# Nanobody substitutions at a MazG domain interface

The target is a MazG nucleotide pyrophosphohydrolase domain-containing protein from Turicibacter sanguinis.

Target sequence: MLDRESYICKQAVEVFGKDTQLLMYFGEAGELAQAISKDKRGFKDKANIAEEIADVEIMLEQLKHIYKCHYAVE

Starting nanobody, numbered sequentially along the chain: DVQLQASGGGSVQAGGSLRLSCVASQNIEDATTVGWYRQVPGSQRERVALIVRTTIFYAGSVEGRFTISRDNAKNSIYLQMNNLKPEDSAVYYCRARYLYHYWGQGTQVTVSS

In silico complex, binder last:
Amino acid sequence: MLDRESYICKQAVEVFGKDTQLLMYFGEAGELAQAISKDKRGFKDKANIAEEIADVEIMLEQLKHIYKCHYAVE
Amino acid sequence: DVQLQASGGGSVQAGGSLRLSCVASQNIEDATTVGWYRQVPGSQRERVALIVRTTIFYAGSVEGRFTISRDNAKNSIYLQMNNLKPEDSAVYYCRARYLYHYWGQGTQVTVSS
């Protein structure tokens, strides 16, 4: 995770609030699950997998700020 | 809020070239993912080219003919389309992920035989 992305993720939690960003995480986690399901069913799409993983990584960085656990998971 | 302005579409003969541009209202360097999609009426949007951070992906049907690029200084995303074919005809949309996914309004590409 780039330092710039981490700073922006912290700002997102502060501006939009914890509950809003938690709901976004549920959405992004679902998108990744769907992408993996399609891959297992033979619909190979490396670009989609990479995009959905990156989307979830952004949300996970926000979870670290929400739960104040950045050091525990580094 | 982010706005994306796509341009560069038009009509061209098969074998020709076009360059699509997409200008962002916020610093494009802050976008984690940028890409170009296309849609023919009655079909789902198809991913054409994607940059995830620094890694580039292309649809198999355009690989070797299309090139996506990002110019942070001009706050823009480009799609260079070479050796165009009639099946490349579609409305092309740029997309970028900042905190949210944002779409441009689309630009029509028409390739004649």

All structures and binding effects here are computed, and none is measured.

## CDR1 and CDR3, from target Arg4 to Asp55

Scoring the p.Asn27Asp variant gives a predicted verdict of inconsequential. Asn27, in the binder's CDR1, only grazes target Arg4, while aspartate forms a salt bridge with it. The charges match, but an exposed ion pair may gain little over leaving both partners in water. The starting design remains the incumbent, the best so far.

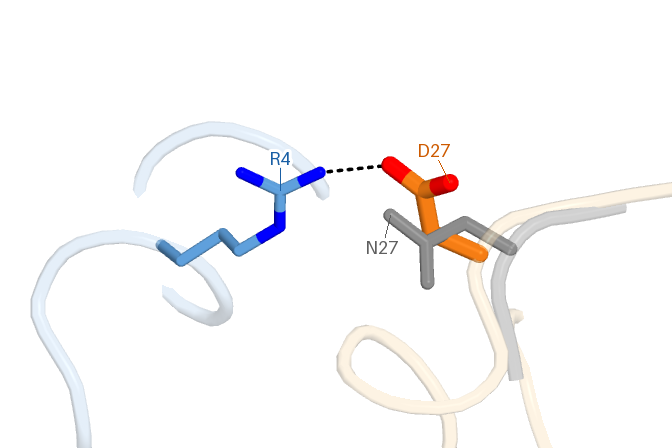
The p.Asn27Asp substitution beside target Arg4, with the old side chain gray, the new one orange and target residues blue. Only one of the repeated predictions is pictured each time, with dashes for its possible hydrogen bonds; some don't hold up in repeat predictions, and the text doesn't count them.

Score p.Tyr100Lys, and the predicted verdict is neutral. The CDR3 tyrosine rests against target Phe16 and Met24, whereas lysine makes no lasting contact. Losing that packing costs surprisingly little, which suggests that this design does not depend on it. The incumbent keeps its tyrosine.

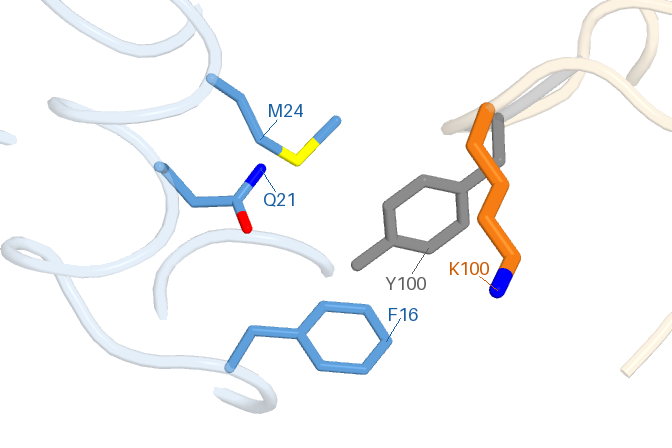
Binder p.Tyr100Lys with target Phe16, Gln21 and Met24.

Variant p.Thr33Trp, scored against the target, shows no real change in predicted affinity. Like threonine, the CDR1 tryptophan lies against target Glu51, and it adds a hydrogen bond to Asp55. However, binder Leu50 and Val52 lose contact with Glu51, and binder Leu99 leaves target Phe16. The gain and the disturbance plausibly cancel, and Thr33 stays.

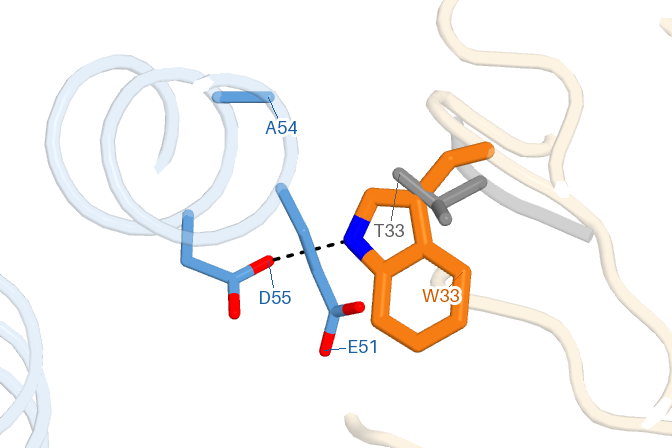
Binder p.Thr33Trp with target Glu51, Ala54 and Asp55.

The p.Asp30Val variant scores as inconsequential for predicted binding. Asp30 in CDR1 pairs with target Arg4 and touches Ile8, while valine keeps only the Ile8 contact. Either the salt bridge is worth little or a nonpolar neighbor for Ile8 makes up for it. The incumbent is unchanged.

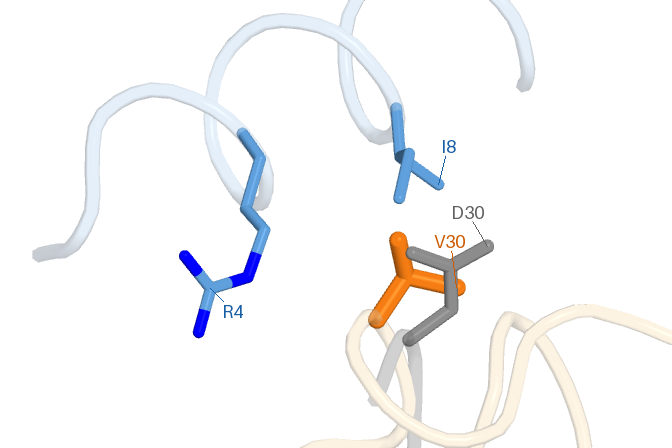
Binder p.Asp30Val with target Arg4 and Ile8.

Score p.Leu50Met + p.Arg97Lys, and the predicted verdict is a gain. In CDR2, methionine covers target Ala47 and Glu51 as leucine does. In CDR3, lysine preserves arginine's salt bridges to target Glu28 and Asp55 but packs less against Asp55. In the binder's framework, Tyr37 loses its hydrogen bond to target Glu51, and Arg47 loses its bonds to Asn48 and Glu51.

These contacts do not explain the improvement, and neither substitution can be credited alone. Both are carried forward in the new incumbent.

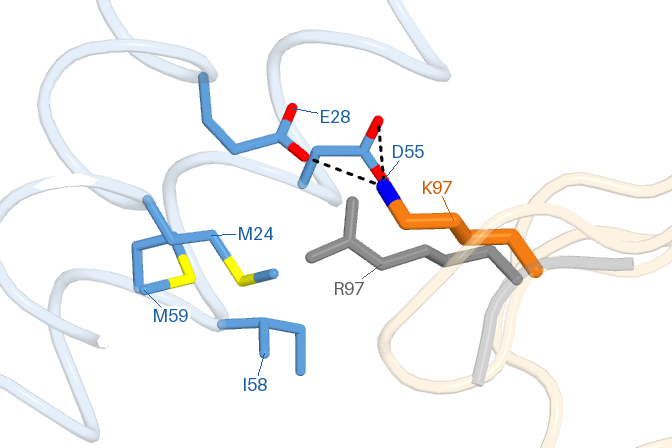
Binder p.Arg97Lys with target Met24, Glu28, Asp55, Ile58 and Met59.

## The helix face around target Ala47, Ala50 and Glu51

Variant p.Met50Tyr + p.Phe57Val shows a large loss in predicted affinity. In the incumbent's CDR2, Met50 lies over target Ala47 and Glu51, and Phe57 covers Lys46, Ala47 and Ala50. The variant cannot be placed reliably, so its contacts are unknown. A rigid ring at 50 might crowd the helix, and valine at 57 might leave it uncovered. Neither is kept.

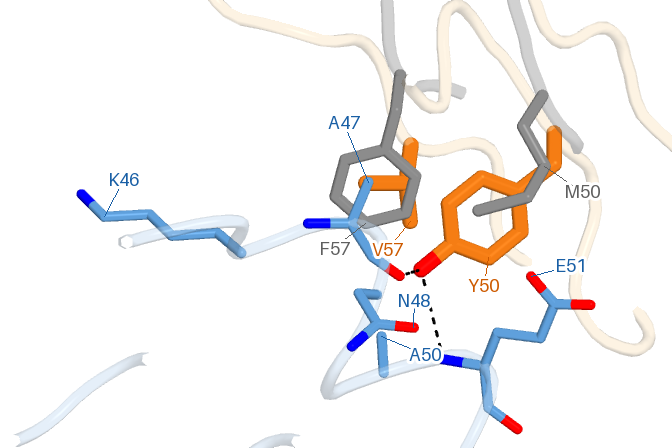
Binder p.Met50Tyr + p.Phe57Val with target Lys46, Ala47, Asn48, Ala50 and Glu51.

The p.Thr33Asn variant scores as detrimental to predicted binding. Threonine sits against target Glu51, but asparagine only brushes Glu51 and Asp55, and binder Val52 loses its contact with target Ala50. Since the much larger tryptophan is tolerated in the starting design, the problem is probably poor packing by the polar amide rather than size. Thr33 stays.

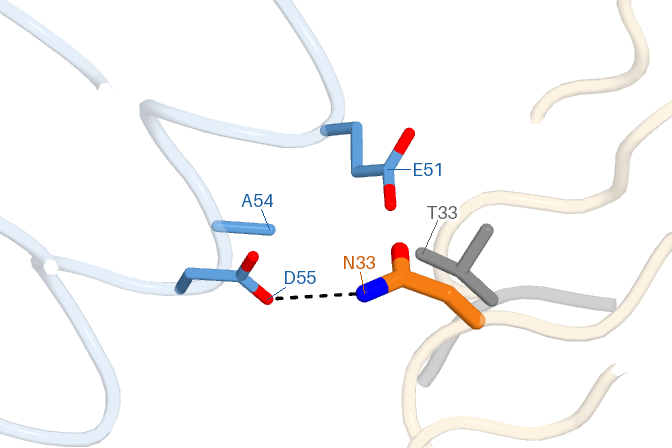
Binder p.Thr33Asn with target Glu51, Ala54 and Asp55.

Score p.Thr33Tyr + p.Phe57Gln, and the predicted verdict is a large loss. The incumbent's Thr33 meets target Glu51 and its Phe57 covers the Lys46, Ala47 and Ala50 patch, but no dependable binding geometry emerges for the variant. Because position 33 can accept a ring, the polar glutamine is the likelier cause, though the pair cannot prove it. Both are dropped.

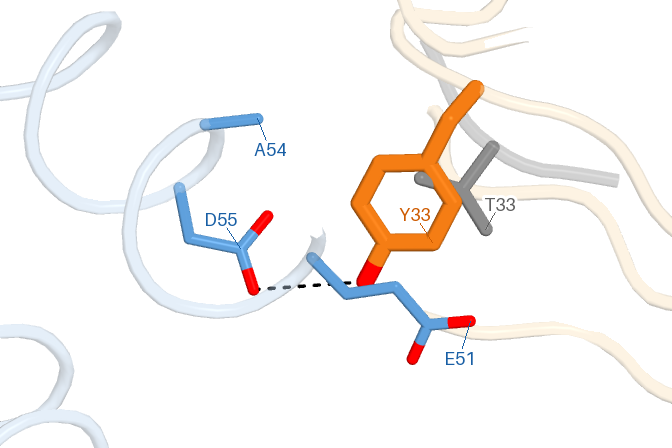
Binder p.Thr33Tyr with target Glu51, Ala54 and Asp55.

Variant p.Val52Tyr, scored against the target, shows a large drop in predicted affinity. Val52 in CDR2 fits against target Ala50 and Glu51, and with tyrosine there the complex has no trustworthy arrangement. Alanine's short side chain lets a binder come close to the helix, so there is probably no room for a ring. Valine is retained.

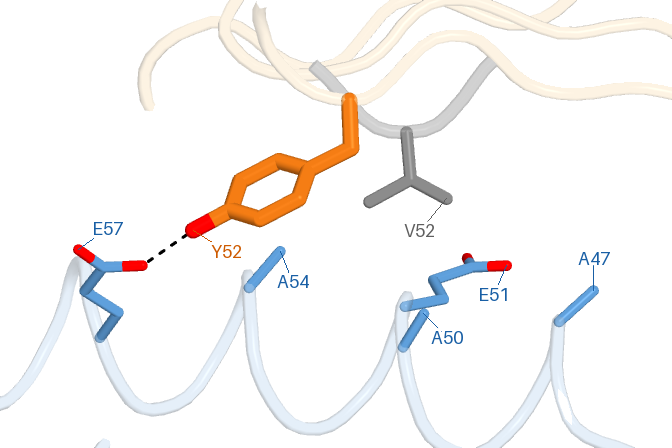
Binder p.Val52Tyr with target Ala47, Ala50, Glu51, Ala54 and Glu57.

## The nonpolar patch near target Ile8 and the CDR2 contacts

Scoring the p.Leu99Ile variant gives a predicted verdict of beneficial. In the incumbent, this CDR3 leucine touches target Ala12, Phe16 and Met24. Isoleucine keeps Ala12 and Met24 but trades Phe16 for Ile8, and the neighboring binder Tyr100 gains a hydrogen bond to target Gln21.

The two side chains are isomers, so the benefit presumably comes from shape. Branching closer to the backbone may fill this patch better and position Tyr100 more favorably. This design becomes the incumbent.

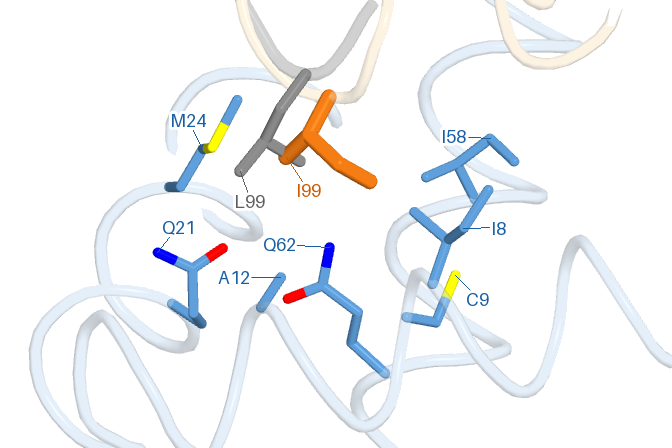
Binder p.Leu99Ile with target Ile8, Ala12, Gln21 and Met24 among the surrounding residues.

Score p.Thr32Gln + p.Phe57Leu, and the predicted verdict is a heavy loss. Thr32 in CDR1 rests on target Ile58, and Phe57 spans Lys46, Ala47 and Ala50. The variant's placement is too uncertain to read new contacts. A longer polar group beside Ile58 could be at fault, as could the missing ring. The incumbent stands.

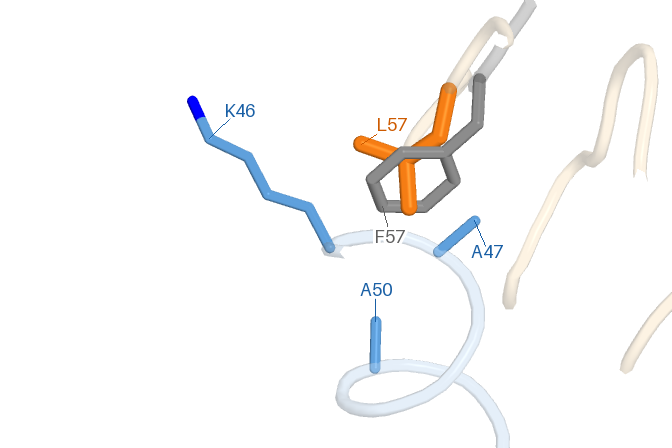
Binder p.Phe57Leu with target Lys46, Ala47 and Ala50.

Variant p.Glu29Asp + p.Arg53Ser shows a large loss in predicted affinity. Glu29 in CDR1 has no stable contact, whereas Arg53 in CDR2 forms salt bridges with target Glu5 and Glu57. The model finds no convincing complex for the variant. Serine has neither the charge nor the reach to replace arginine, which makes it the stronger suspect, although it is not tested alone. Neither is kept.

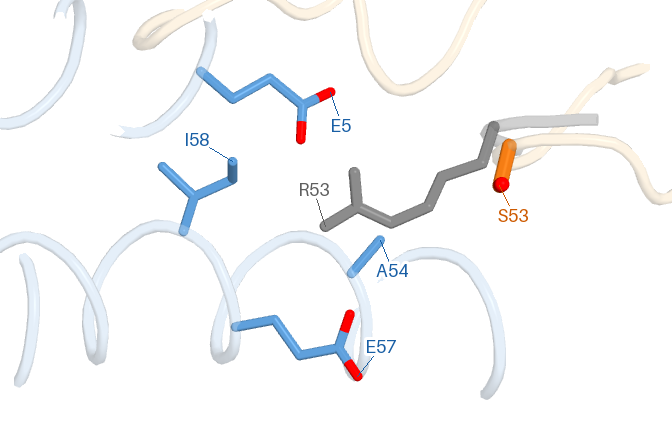
Binder p.Arg53Ser with target Glu5, Ala54, Glu57 and Ile58.

The p.Phe57Leu variant, scored on its own, is strongly detrimental to predicted binding. Leucine holds on to target Ala47 but loses Lys46 and Ala50, and binder Val52 comes away from target Glu51. Binder Tyr37 and Arg47 recover their polar bonds to target Glu51 and Asn48, without rescuing the design.

Being hydrophobic is evidently not enough here, and the broad face of the ring seems to matter. This substitution could also account for the earlier loss alongside p.Thr32Gln. Phe57 stays.

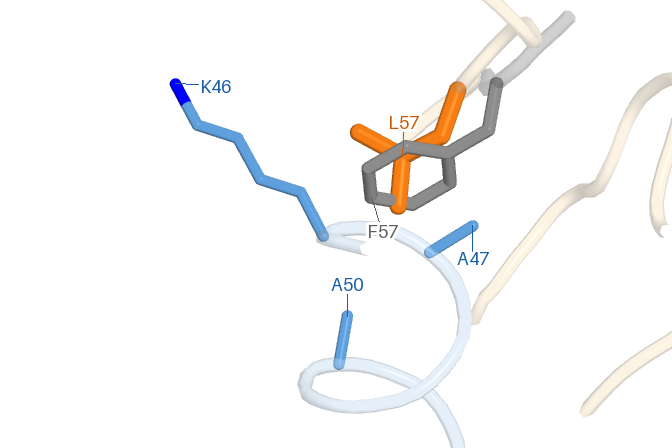
Binder p.Phe57Leu, as a single substitution, with target Lys46, Ala47 and Ala50.

Score p.Asp30Glu + p.Ile99Leu, and the predicted verdict is a loss. Glutamate at 30 still touches target Ile8 but gives up the Arg4 salt bridge. Leucine at 99 keeps Met24, loses Ile8 and Ala12, and returns to Phe16, while binder Tyr100 loses both Phe16 and its hydrogen bond to Gln21. New contacts from binder Glu29 to target Arg4, and from binder Arg53 to Glu5 and Ala54, do not compensate.

Undoing the earlier gain at 99 is a sufficient explanation, so the effect of Glu30 remains unclear. The incumbent is unchanged.

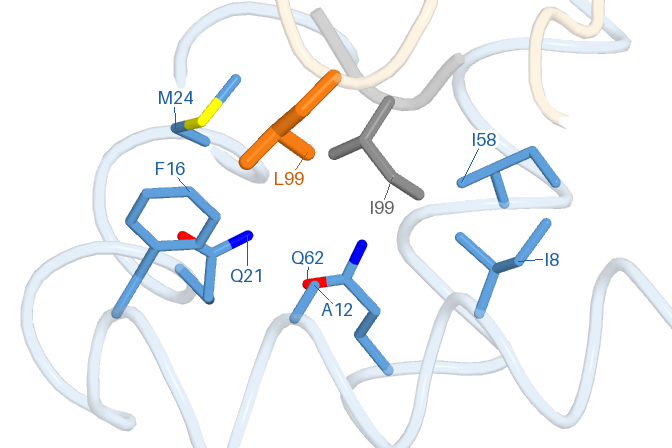
Binder p.Ile99Leu with target Ile8, Ala12, Phe16, Gln21 and Met24 among the surrounding residues.

Variant p.Val52His + p.Ile99Ser, scored against the target, shows a large fall in predicted affinity. Val52 normally meets target Ala50 and Glu51, and Ile99 meets Ile8, Ala12 and Met24, but the variant has no reliable placement. Histidine may crowd position 52 as tyrosine seems to, and the small, polar serine would leave the nonpolar patch poorly filled. Either could be responsible, and both are dropped.

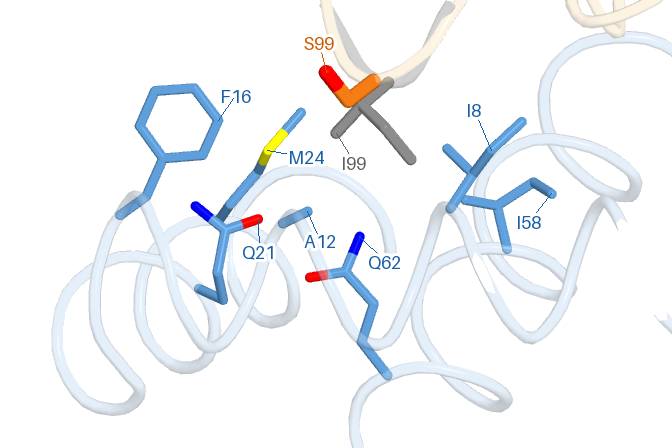
Binder p.Ile99Ser, laid onto the earlier design's pose, with target Ile8, Ala12, Phe16 and Met24 among the surrounding residues.

The p.Arg53His + p.Ile99Phe variant scores as strongly detrimental to predicted binding, and its position on the target is unresolved. Histidine is shorter than arginine and mostly uncharged, so it is unlikely to preserve the salt bridges to target Glu5 and Glu57. Phenylalanine may be too bulky for isoleucine's place among Ile8, Ala12 and Met24. The two effects cannot be separated, and the incumbent stands.

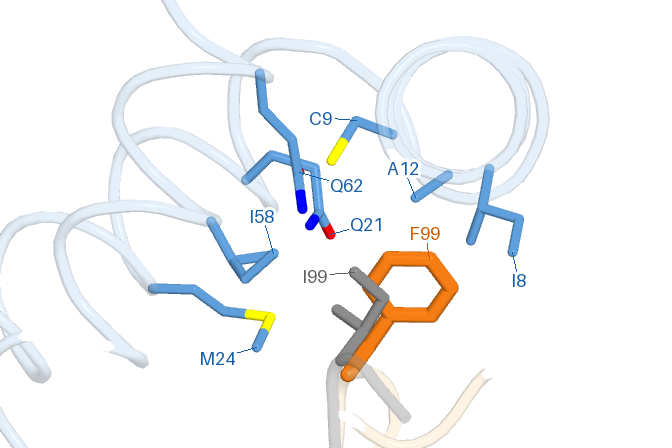
Binder p.Ile99Phe with target Ile8, Ala12, Gln21 and Met24 among the surrounding residues.

## Target Lys46 to Ala50 and the acidic surface near Glu31

Score p.Phe57Lys, and the predicted verdict is a large loss. Of the patch that phenylalanine covers, lysine reaches only target Ala47, and binder Val52 again loses Glu51. Binder Tyr37 and Arg47 regain bonds to Glu51, and binder Lys97 packs against target Asp55, but these do not make up the difference. Repulsion from target Lys46 is possible, yet uncharged leucine shows much the same pattern, so the missing ring is the simpler explanation. Phe57 stays.

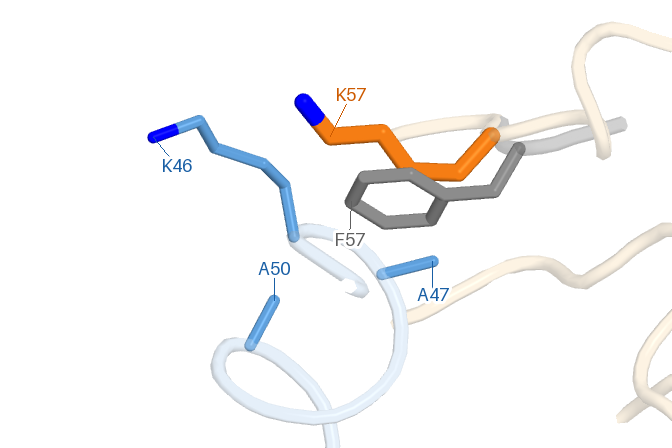
Binder p.Phe57Lys with target Lys46, Ala47 and Ala50.

Variant p.Ile56Pro + p.His101Arg, scored against the target, shows a gain in predicted affinity. Neither isoleucine nor proline at CDR2 position 56 makes a lasting contact. His101 in CDR3, which hydrogen bonds to target Asp55 in the starting design, has no stable partner in the incumbent, whereas arginine forms a salt bridge with target Glu31. Elsewhere, binder Glu29 settles against target Arg4, and binder Thr32 leaves Ile58.

The new ion pair is the most visible explanation, but proline could also help by stiffening its loop, and neither is tested alone. Both are carried forward.

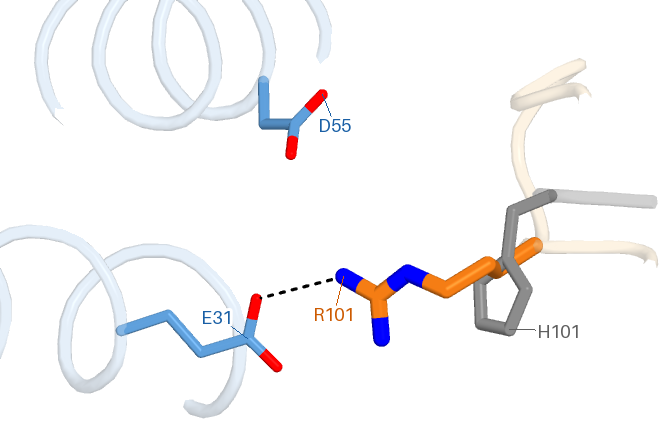
Binder p.His101Arg with target Glu31 and Asp55.

## The whole interface

The best design overall carries p.Leu50Met + p.Ile56Pro + p.Arg97Lys + p.Leu99Ile + p.His101Arg. Its predicted binding is far better than that of the starting nanobody, although confidence in the modelled interface is only moderate.

Final sequence: DVQLQASGGGSVQAGGSLRLSCVASQNIEDATTVGWYRQVPGSQRERVAMIVRTTPFYAGSVEGRFTISRDNAKNSIYLQMNNLKPEDSAVYYCRAKYIYRYWGQGTQVTVSS

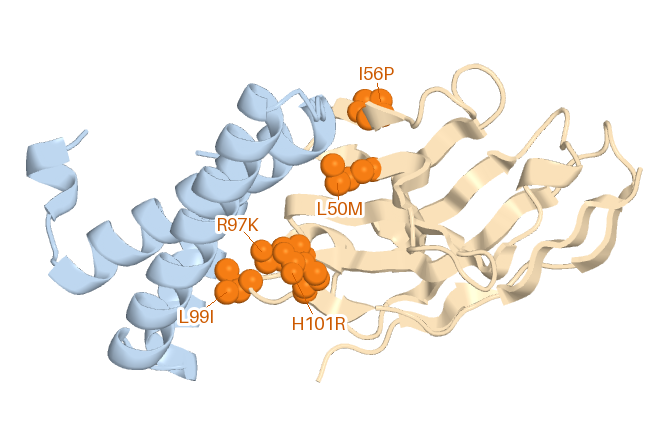
The final complex, with the target pale blue, the binder pale orange and the side chains that differ from the start as orange spheres.

The predictions favor close, shape-matched packing in two places. On the helix bearing target Lys46 to Glu51, they favor the aromatic ring of binder Phe57 and a compact Val52, with methionine at 50 and threonine at 33 alongside. At target Ile8, Ala12 and Met24, they favor isoleucine over leucine at binder position 99.

Around that packing, the favored design presents positive side chains to the target's acidic residues. Binder Arg47 pairs with Asp45, Arg53 with Glu5 and Glu57, Arg95 with Glu51, Lys97 with Glu28 and Asp55, and Arg101 with Glu31. The individual worth of these pairs is not established. Binder positions 27, 30 and 100 look more forgiving, at least in the starting design.

The predictions argue against giving up the ring at 57, adding a bulky ring at 52 or placing asparagine at 33. With less certainty, since the evidence comes from paired substitutions, they also disfavor replacing Arg53 or putting serine or phenylalanine at 99. Extra polar bonds do not reliably improve predicted affinity for this target, especially when they come at the expense of packing.